Target, mycothiol acetyltransferase: MNSAPAPLVRRLAPEDAPALRQLRLDALRETPEAFGSSYEEEHTLTLEDIRGWIAPADDSAMFGVFAGDALAGIIGVARQRKLKMRHKAHVWSVYVAPPWRGRGLARLLMRAAIDHAAAMRGVRTVQLSVTANNAAACQLYASLGFEQYGHEQEALCVNGTLYDELLMALPLPGR

Starting binder, a 68-residue minibinder: MDEEDMKLTHEELIAKILEIAYDYMRKDNGFPEFGGQKIPPSKLKEIMKKMSNEELRKLLKEYKEEYQ

The site on the target includes a helical stretch with its connecting loops, bearing acidic E41, E42, E48 and D49 alongside L45, G52 and W53. An acidic loop with D58 and D59 follows, and R81, H90 and W92 lie nearby. The binder meets this surface mainly with helix 2, the loop after it and the start of helix 3. All structures and binding effects here are computed estimates that experiments would have to confirm.

Each mutant is built on, and compared with, the best design so far, called the template.

With S42→G/E66→Q/Y67→T, is binding to the target tightened or loosened?

Result: Loosened, by the prediction. At the start of binder helix 3, S42 hydrogen-bonds to target T46 and D49. Glycine has no hydroxyl and keeps only the backbone bond to D49. In helix 4, Q66 makes no lasting contact, and T67 rests against target R81 where Y67 made a backbone hydrogen bond. The lost bonds may explain the decline, but no single mutation can be blamed.

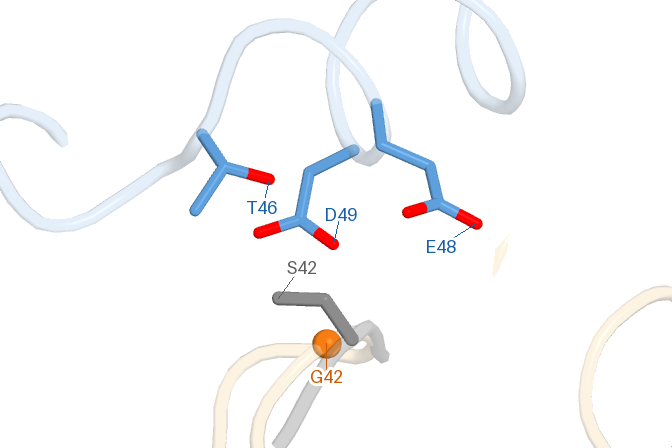
Binder S42→G near target T46, E48 and D49, with the old side chain in gray, the new in orange and target residues in blue. Here and below, any dashes link polar atoms that lie close in one sampled model; the text goes by what most predictions agree on, which may be fewer bonds.

Should the Y22→F/D23→N/K45→P mutant bind the target worse than the template?

Result: Yes, it is expected to bind worse. In binder helix 2, F22 keeps the tyrosine's contacts with target D49 and G52 and adds W53, while N23 settles against target R81. In helix 3, proline removes the salt bridge from binder K45 to target E48 and may also strain the helix. The whole pose shifts, making the individual effects hard to separate.

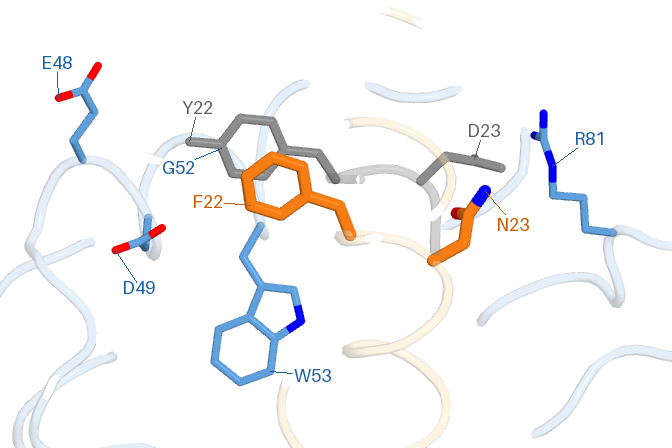
Binder Y22→F/D23→N with target D49, G52, W53 and R81.

Does M25→Q render the binder less effective at binding the target?

Result: Yes, far less effective in the model. M25, in binder helix 2, lies against target L45 and W53 and makes a backbone hydrogen bond to W53. Glutamine retains only the packing against W53, and the binder's loop loses its hold on target E41 and E42. A polar amide is probably a poor substitute for methionine on this hydrophobic patch.

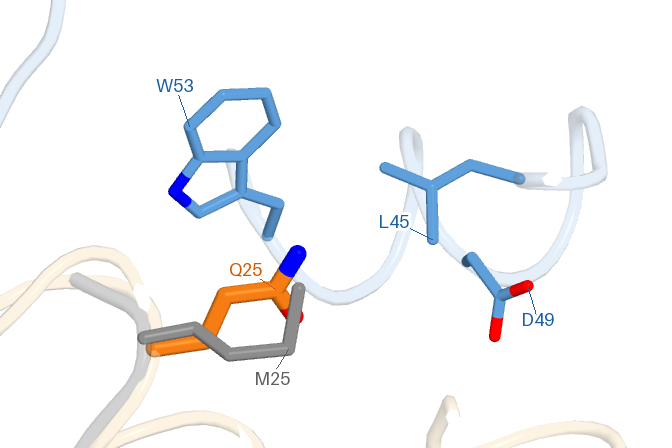
Binder M25→Q beside target L45, D49 and W53.

Is P40→T an upgrade?

Result: Yes, a predicted upgrade, and this mutant becomes the template. Binder position 40, in the loop just before helix 3, touches target L45 with either side chain. Elsewhere, binder D28 trades its salt bridge with target R81 for contact with H90 and W92, and binder M25 stops packing against target W53. These contacts do not clearly explain the gain, though replacing rigid proline may let the loop settle better.

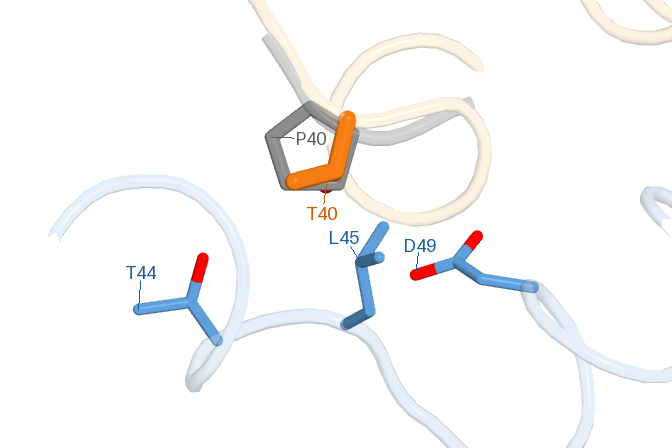
Binder P40→T near target T44, L45 and D49.

With R26→Y, is predicted binding tightened or loosened?

Result: Loosened, and greatly. R26, in binder helix 2, lies against target W53 and hydrogen-bonds to the backbone of G52 and W53. Tyrosine keeps the W53 contacts and reaches target S60, A78 and W92, but loses G52. Binder M25 also loses its bond to target W53, and binder K27 its salt bridge to target D59. Extra contacts apparently cannot replace arginine's ability to donate hydrogen bonds to neighboring backbone carbonyls.

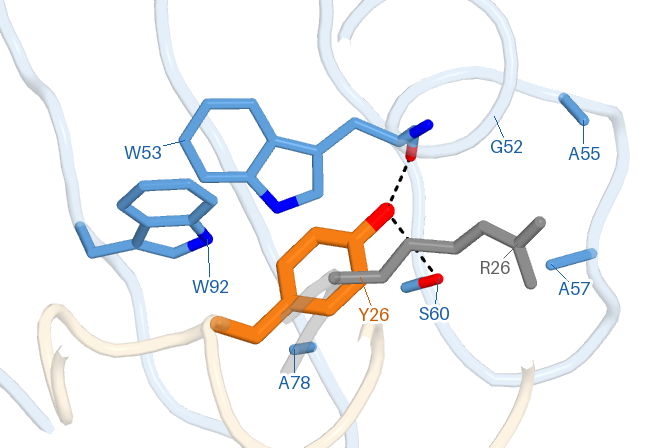
Binder R26→Y among target G52, W53, S60, A78 and W92.

Would the K45→E mutant be expected to bind worse than the template?

Result: Yes, much worse. Reversing the charge in binder helix 3 turns a salt bridge with target E48 into a close approach of like charges. Binder M25 and R26 also lose hydrogen bonds to the target. Repulsion from this acidic helix is the likely cause.

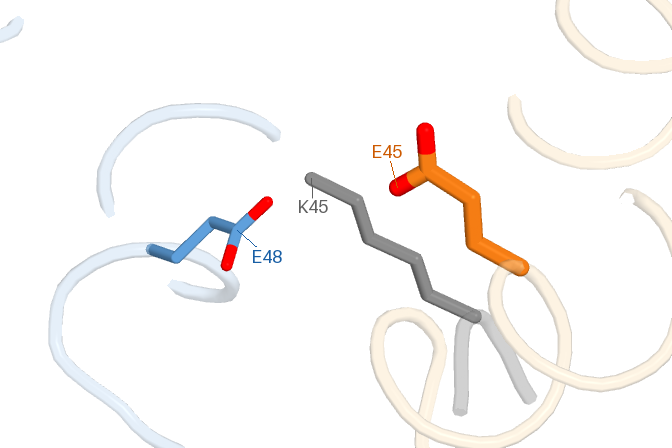
Binder K45→E facing target E48.

Does D28→Y make the binder less effective?

Result: Yes, it is modelled as less effective. At the end of binder helix 2, tyrosine lies against target H90 and W92, just as aspartate does. The contacts leave the loss unexplained, but an aromatic ring evidently need not benefit from aromatic neighbors.

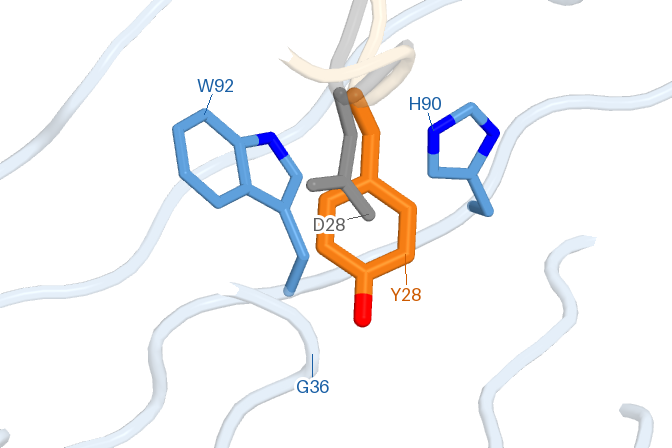
Binder D28→Y beside target H90 and W92.

Is S42→K an upgrade?

Result: No, a large predicted downgrade. Lysine might seem a natural partner for target D49, yet it forms no salt bridge. It keeps the backbone hydrogen bond and loses the one from serine's hydroxyl, while several polar contacts of binder helix 2 disappear. The start of helix 3 seems to need a short hydrogen-bonding side chain, which would also fit the earlier mutant containing glycine.

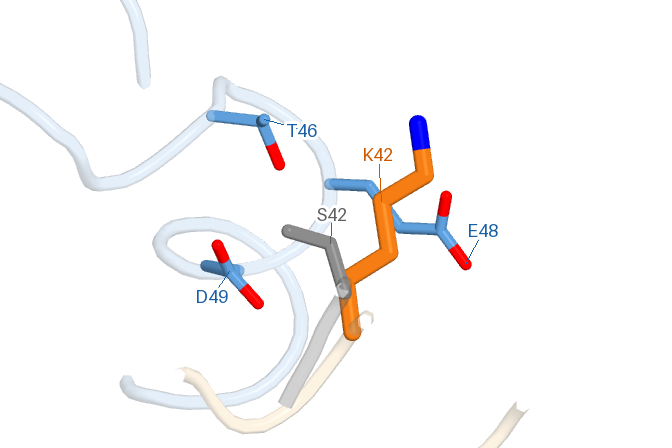
Binder S42→K near target T46, E48 and D49.

With F31→Y, is binding tightened or loosened?

Result: Loosened, according to the calculation. F31, in the binder loop after helix 2, lies across target E41, E42 and L45. Tyrosine adds a hydrogen bond to the backbone of E41 but loses contact with E42. The new bond may not repay the lost packing and the cost of taking a hydroxyl out of water.

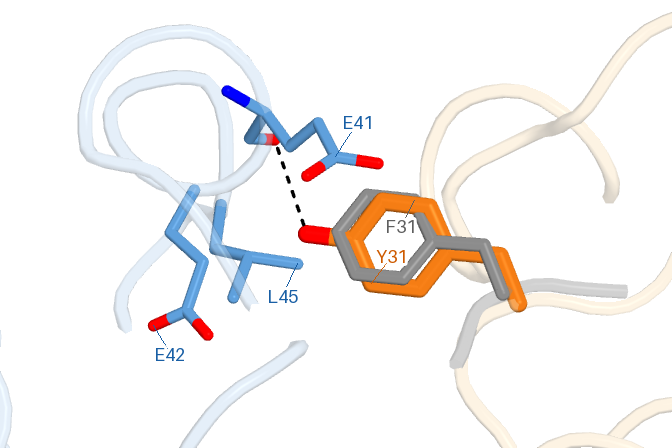
Binder F31→Y against target E41, E42 and L45.

Should the D28→N mutant bind worse than the template?

Result: No, it is predicted to bind about the same, and the template is kept. Asparagine stays against target W92 and lets go of H90, while binder M25 regains its packing against target W53. Since asparagine is close to aspartate in size but neutral, the charge at position 28 appears dispensable in this template.

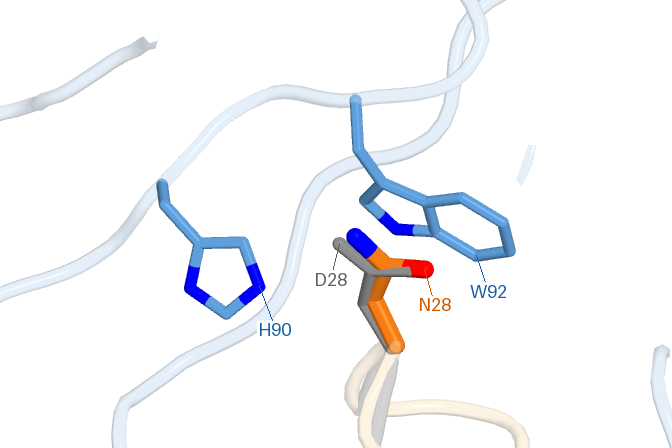
Binder D28→N beside target H90 and W92.

Does D28→P/T40→V/E66→L render the binder less effective?

Result: Yes, far less effective by the computed estimate. Binder P28 touches target W92 but not H90, V40 keeps the contact with target L45, and L66 makes no lasting contact. Binder K27 loses its salt bridge to target D59. Proline could distort the end of helix 2, and valine lacks threonine's hydroxyl, but neither is tested alone.

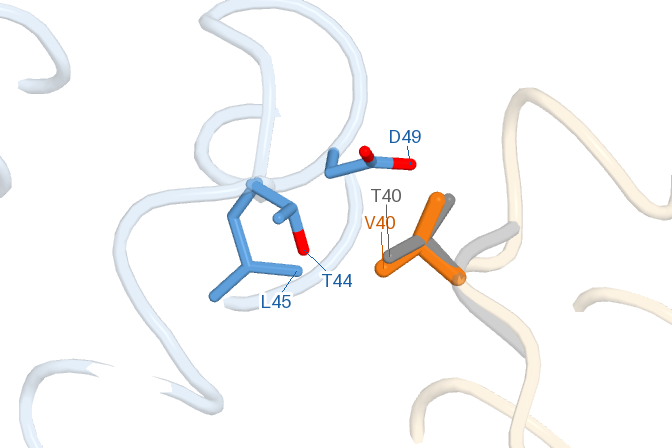
Binder T40→V near target T44, L45 and D49.

Is M25→K/R26→M/K38→R an upgrade?

Result: No, a severe predicted downgrade. The model cannot place this mutant reliably, so its contacts are unknown. It puts a charge at binder position 25, by the hydrophobic patch around target W53, and removes the arginine that bonds to the target backbone. Both are plausible causes. The change at binder loop position 38, whose lysine pairs with target E41, preserves the charge.

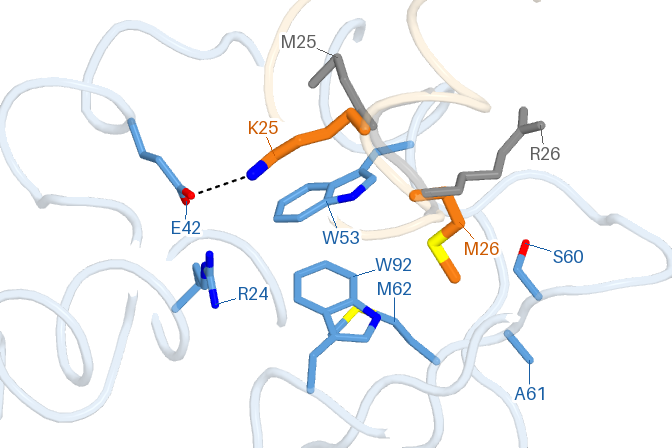
Binder M25→K/R26→M with target E42, W53, S60 and W92.

With R26→S/D28→S/E66→D, is binding tightened or loosened?

Result: Sharply loosened in the prediction. Binder S26 hydrogen-bonds to target W53 and touches W92, but loses the bond to G52 and the packing against W53. S28 gives up target H90 and W92, and D66 has no stable partner. Serine is probably too short to do arginine's job, although the mutations are not separated here.

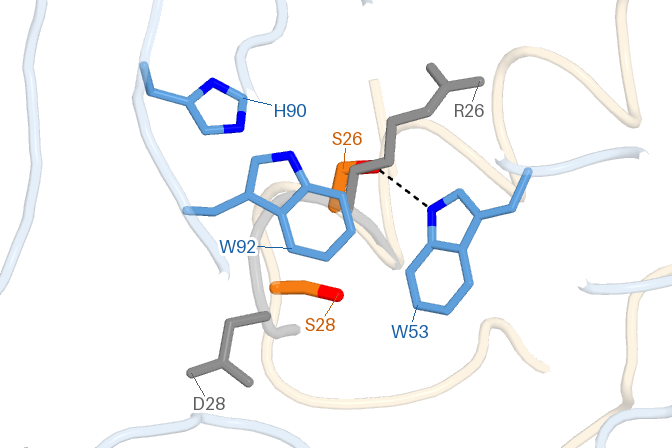
Binder R26→S/D28→S near target W53, H90 and W92, with the old binder laid onto the new pose.

Should the K27→Y/F31→M/E66→D mutant bind worse than the template?

Result: No, it is predicted to bind better, and it becomes the template, carrying these mutations along with T40. In binder helix 2, K27 pairs with target D59 but also sits near positively charged R86. Tyrosine gives up both the attraction and the repulsion. It lies against target D58, D59, S60 and R81, hydrogen-bonds to the backbone of D58, and uses its own backbone to bond with H90. Binder M31 preserves the contacts with target E41, E42 and L45, while D66 stays clear of the target. Binder D28 also recovers its salt bridge to target R81. The broad fit of Y27 is a tempting explanation, but the gain belongs to the combination.

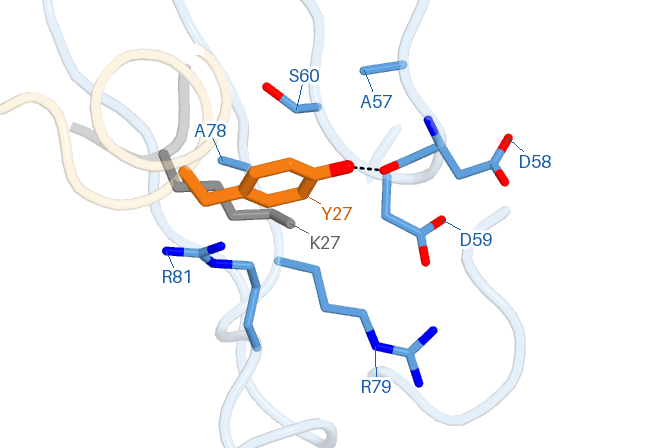
Binder K27→Y among target D58, D59, S60 and R81.

Does R26→E/D28→Q/S42→D make the binder less effective?

Result: Yes, far less effective in the model, which finds no trustworthy binding arrangement. Glutamate cannot donate binder R26's hydrogen bonds to the target backbone, and glutamine cannot form binder D28's salt bridge with target R81. Aspartate at binder position 42 would bring a negative charge beside target D49. Any of these could contribute.

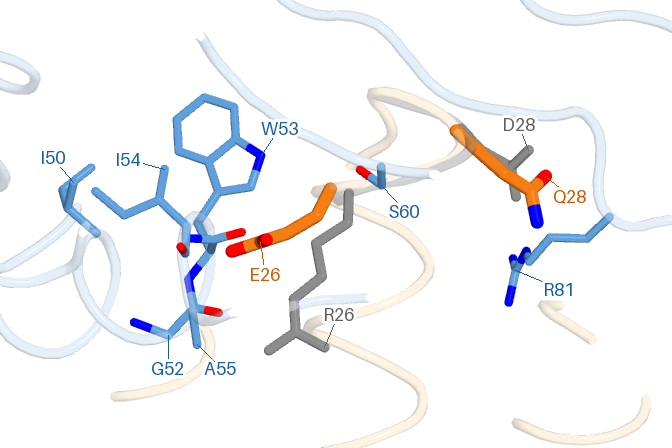
Binder R26→E/D28→Q near target G52, W53, S60 and R81, with the mutant laid onto the template's pose.

Is Y22→H an upgrade?

Result: No, a predicted downgrade. Y22, in binder helix 2, covers target D49 and G52, whereas histidine reaches only G52. Binder R26 also loses its hydrogen bond to the backbone of target W53. The smaller, more polar ring probably covers this part of the target helix less well.

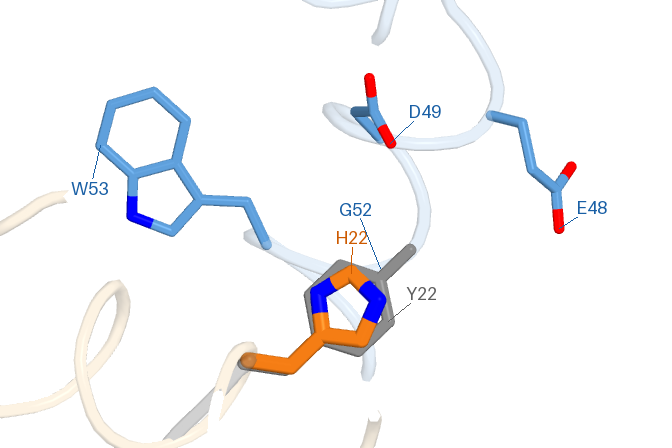
Binder Y22→H against target D49, G52 and W53.

The best design overall carries K27→Y/F31→M/P40→T/E66→D. It is predicted to bind far better than the starting binder, and its interface is modelled with confidence.

Final binder: MDEEDMKLTHEELIAKILEIAYDYMRYDNGMPEFGGQKITPSKLKEIMKKMSNEELRKLLKEYKEDYQ

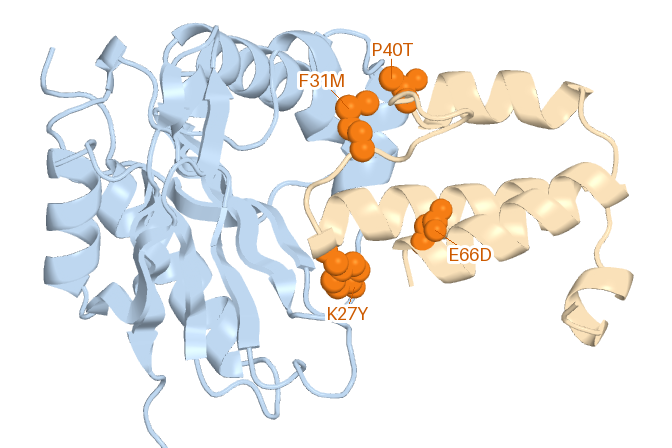
The whole final complex, with the target in pale blue, the binder in pale orange and the side chains that differ from the start as orange spheres.

The predictions favor a binder that holds the target around G52 and W53 with helix 2. That means a large aromatic ring at binder position 22, hydrophobic methionine at 25, and arginine at 26 to hydrogen-bond to the target backbone. Tyrosine at 27 fits the target's D58–S60 stretch, though its support comes from a combined mutant. Position 28 seems to prefer a small polar side chain, with aspartate able to pair with target R81.

Around target L45, the predictions favor a nonpolar side chain, methionine or phenylalanine, at binder position 31, and threonine over proline at 40. Binder helix 3 does best with serine at 42, bonding to target D49. Lysine is preferred to glutamate at binder position 45, near target E48, although that salt bridge is not among the final contacts.

The changes to avoid, on these predictions, are replacing binder R26, making position 25 polar, putting tyrosine at 28 or 31, lengthening S42, and facing the target's acidic helix with negative charge. An added contact is a poor guide on its own, since several mutants gain one and are still expected to bind worse.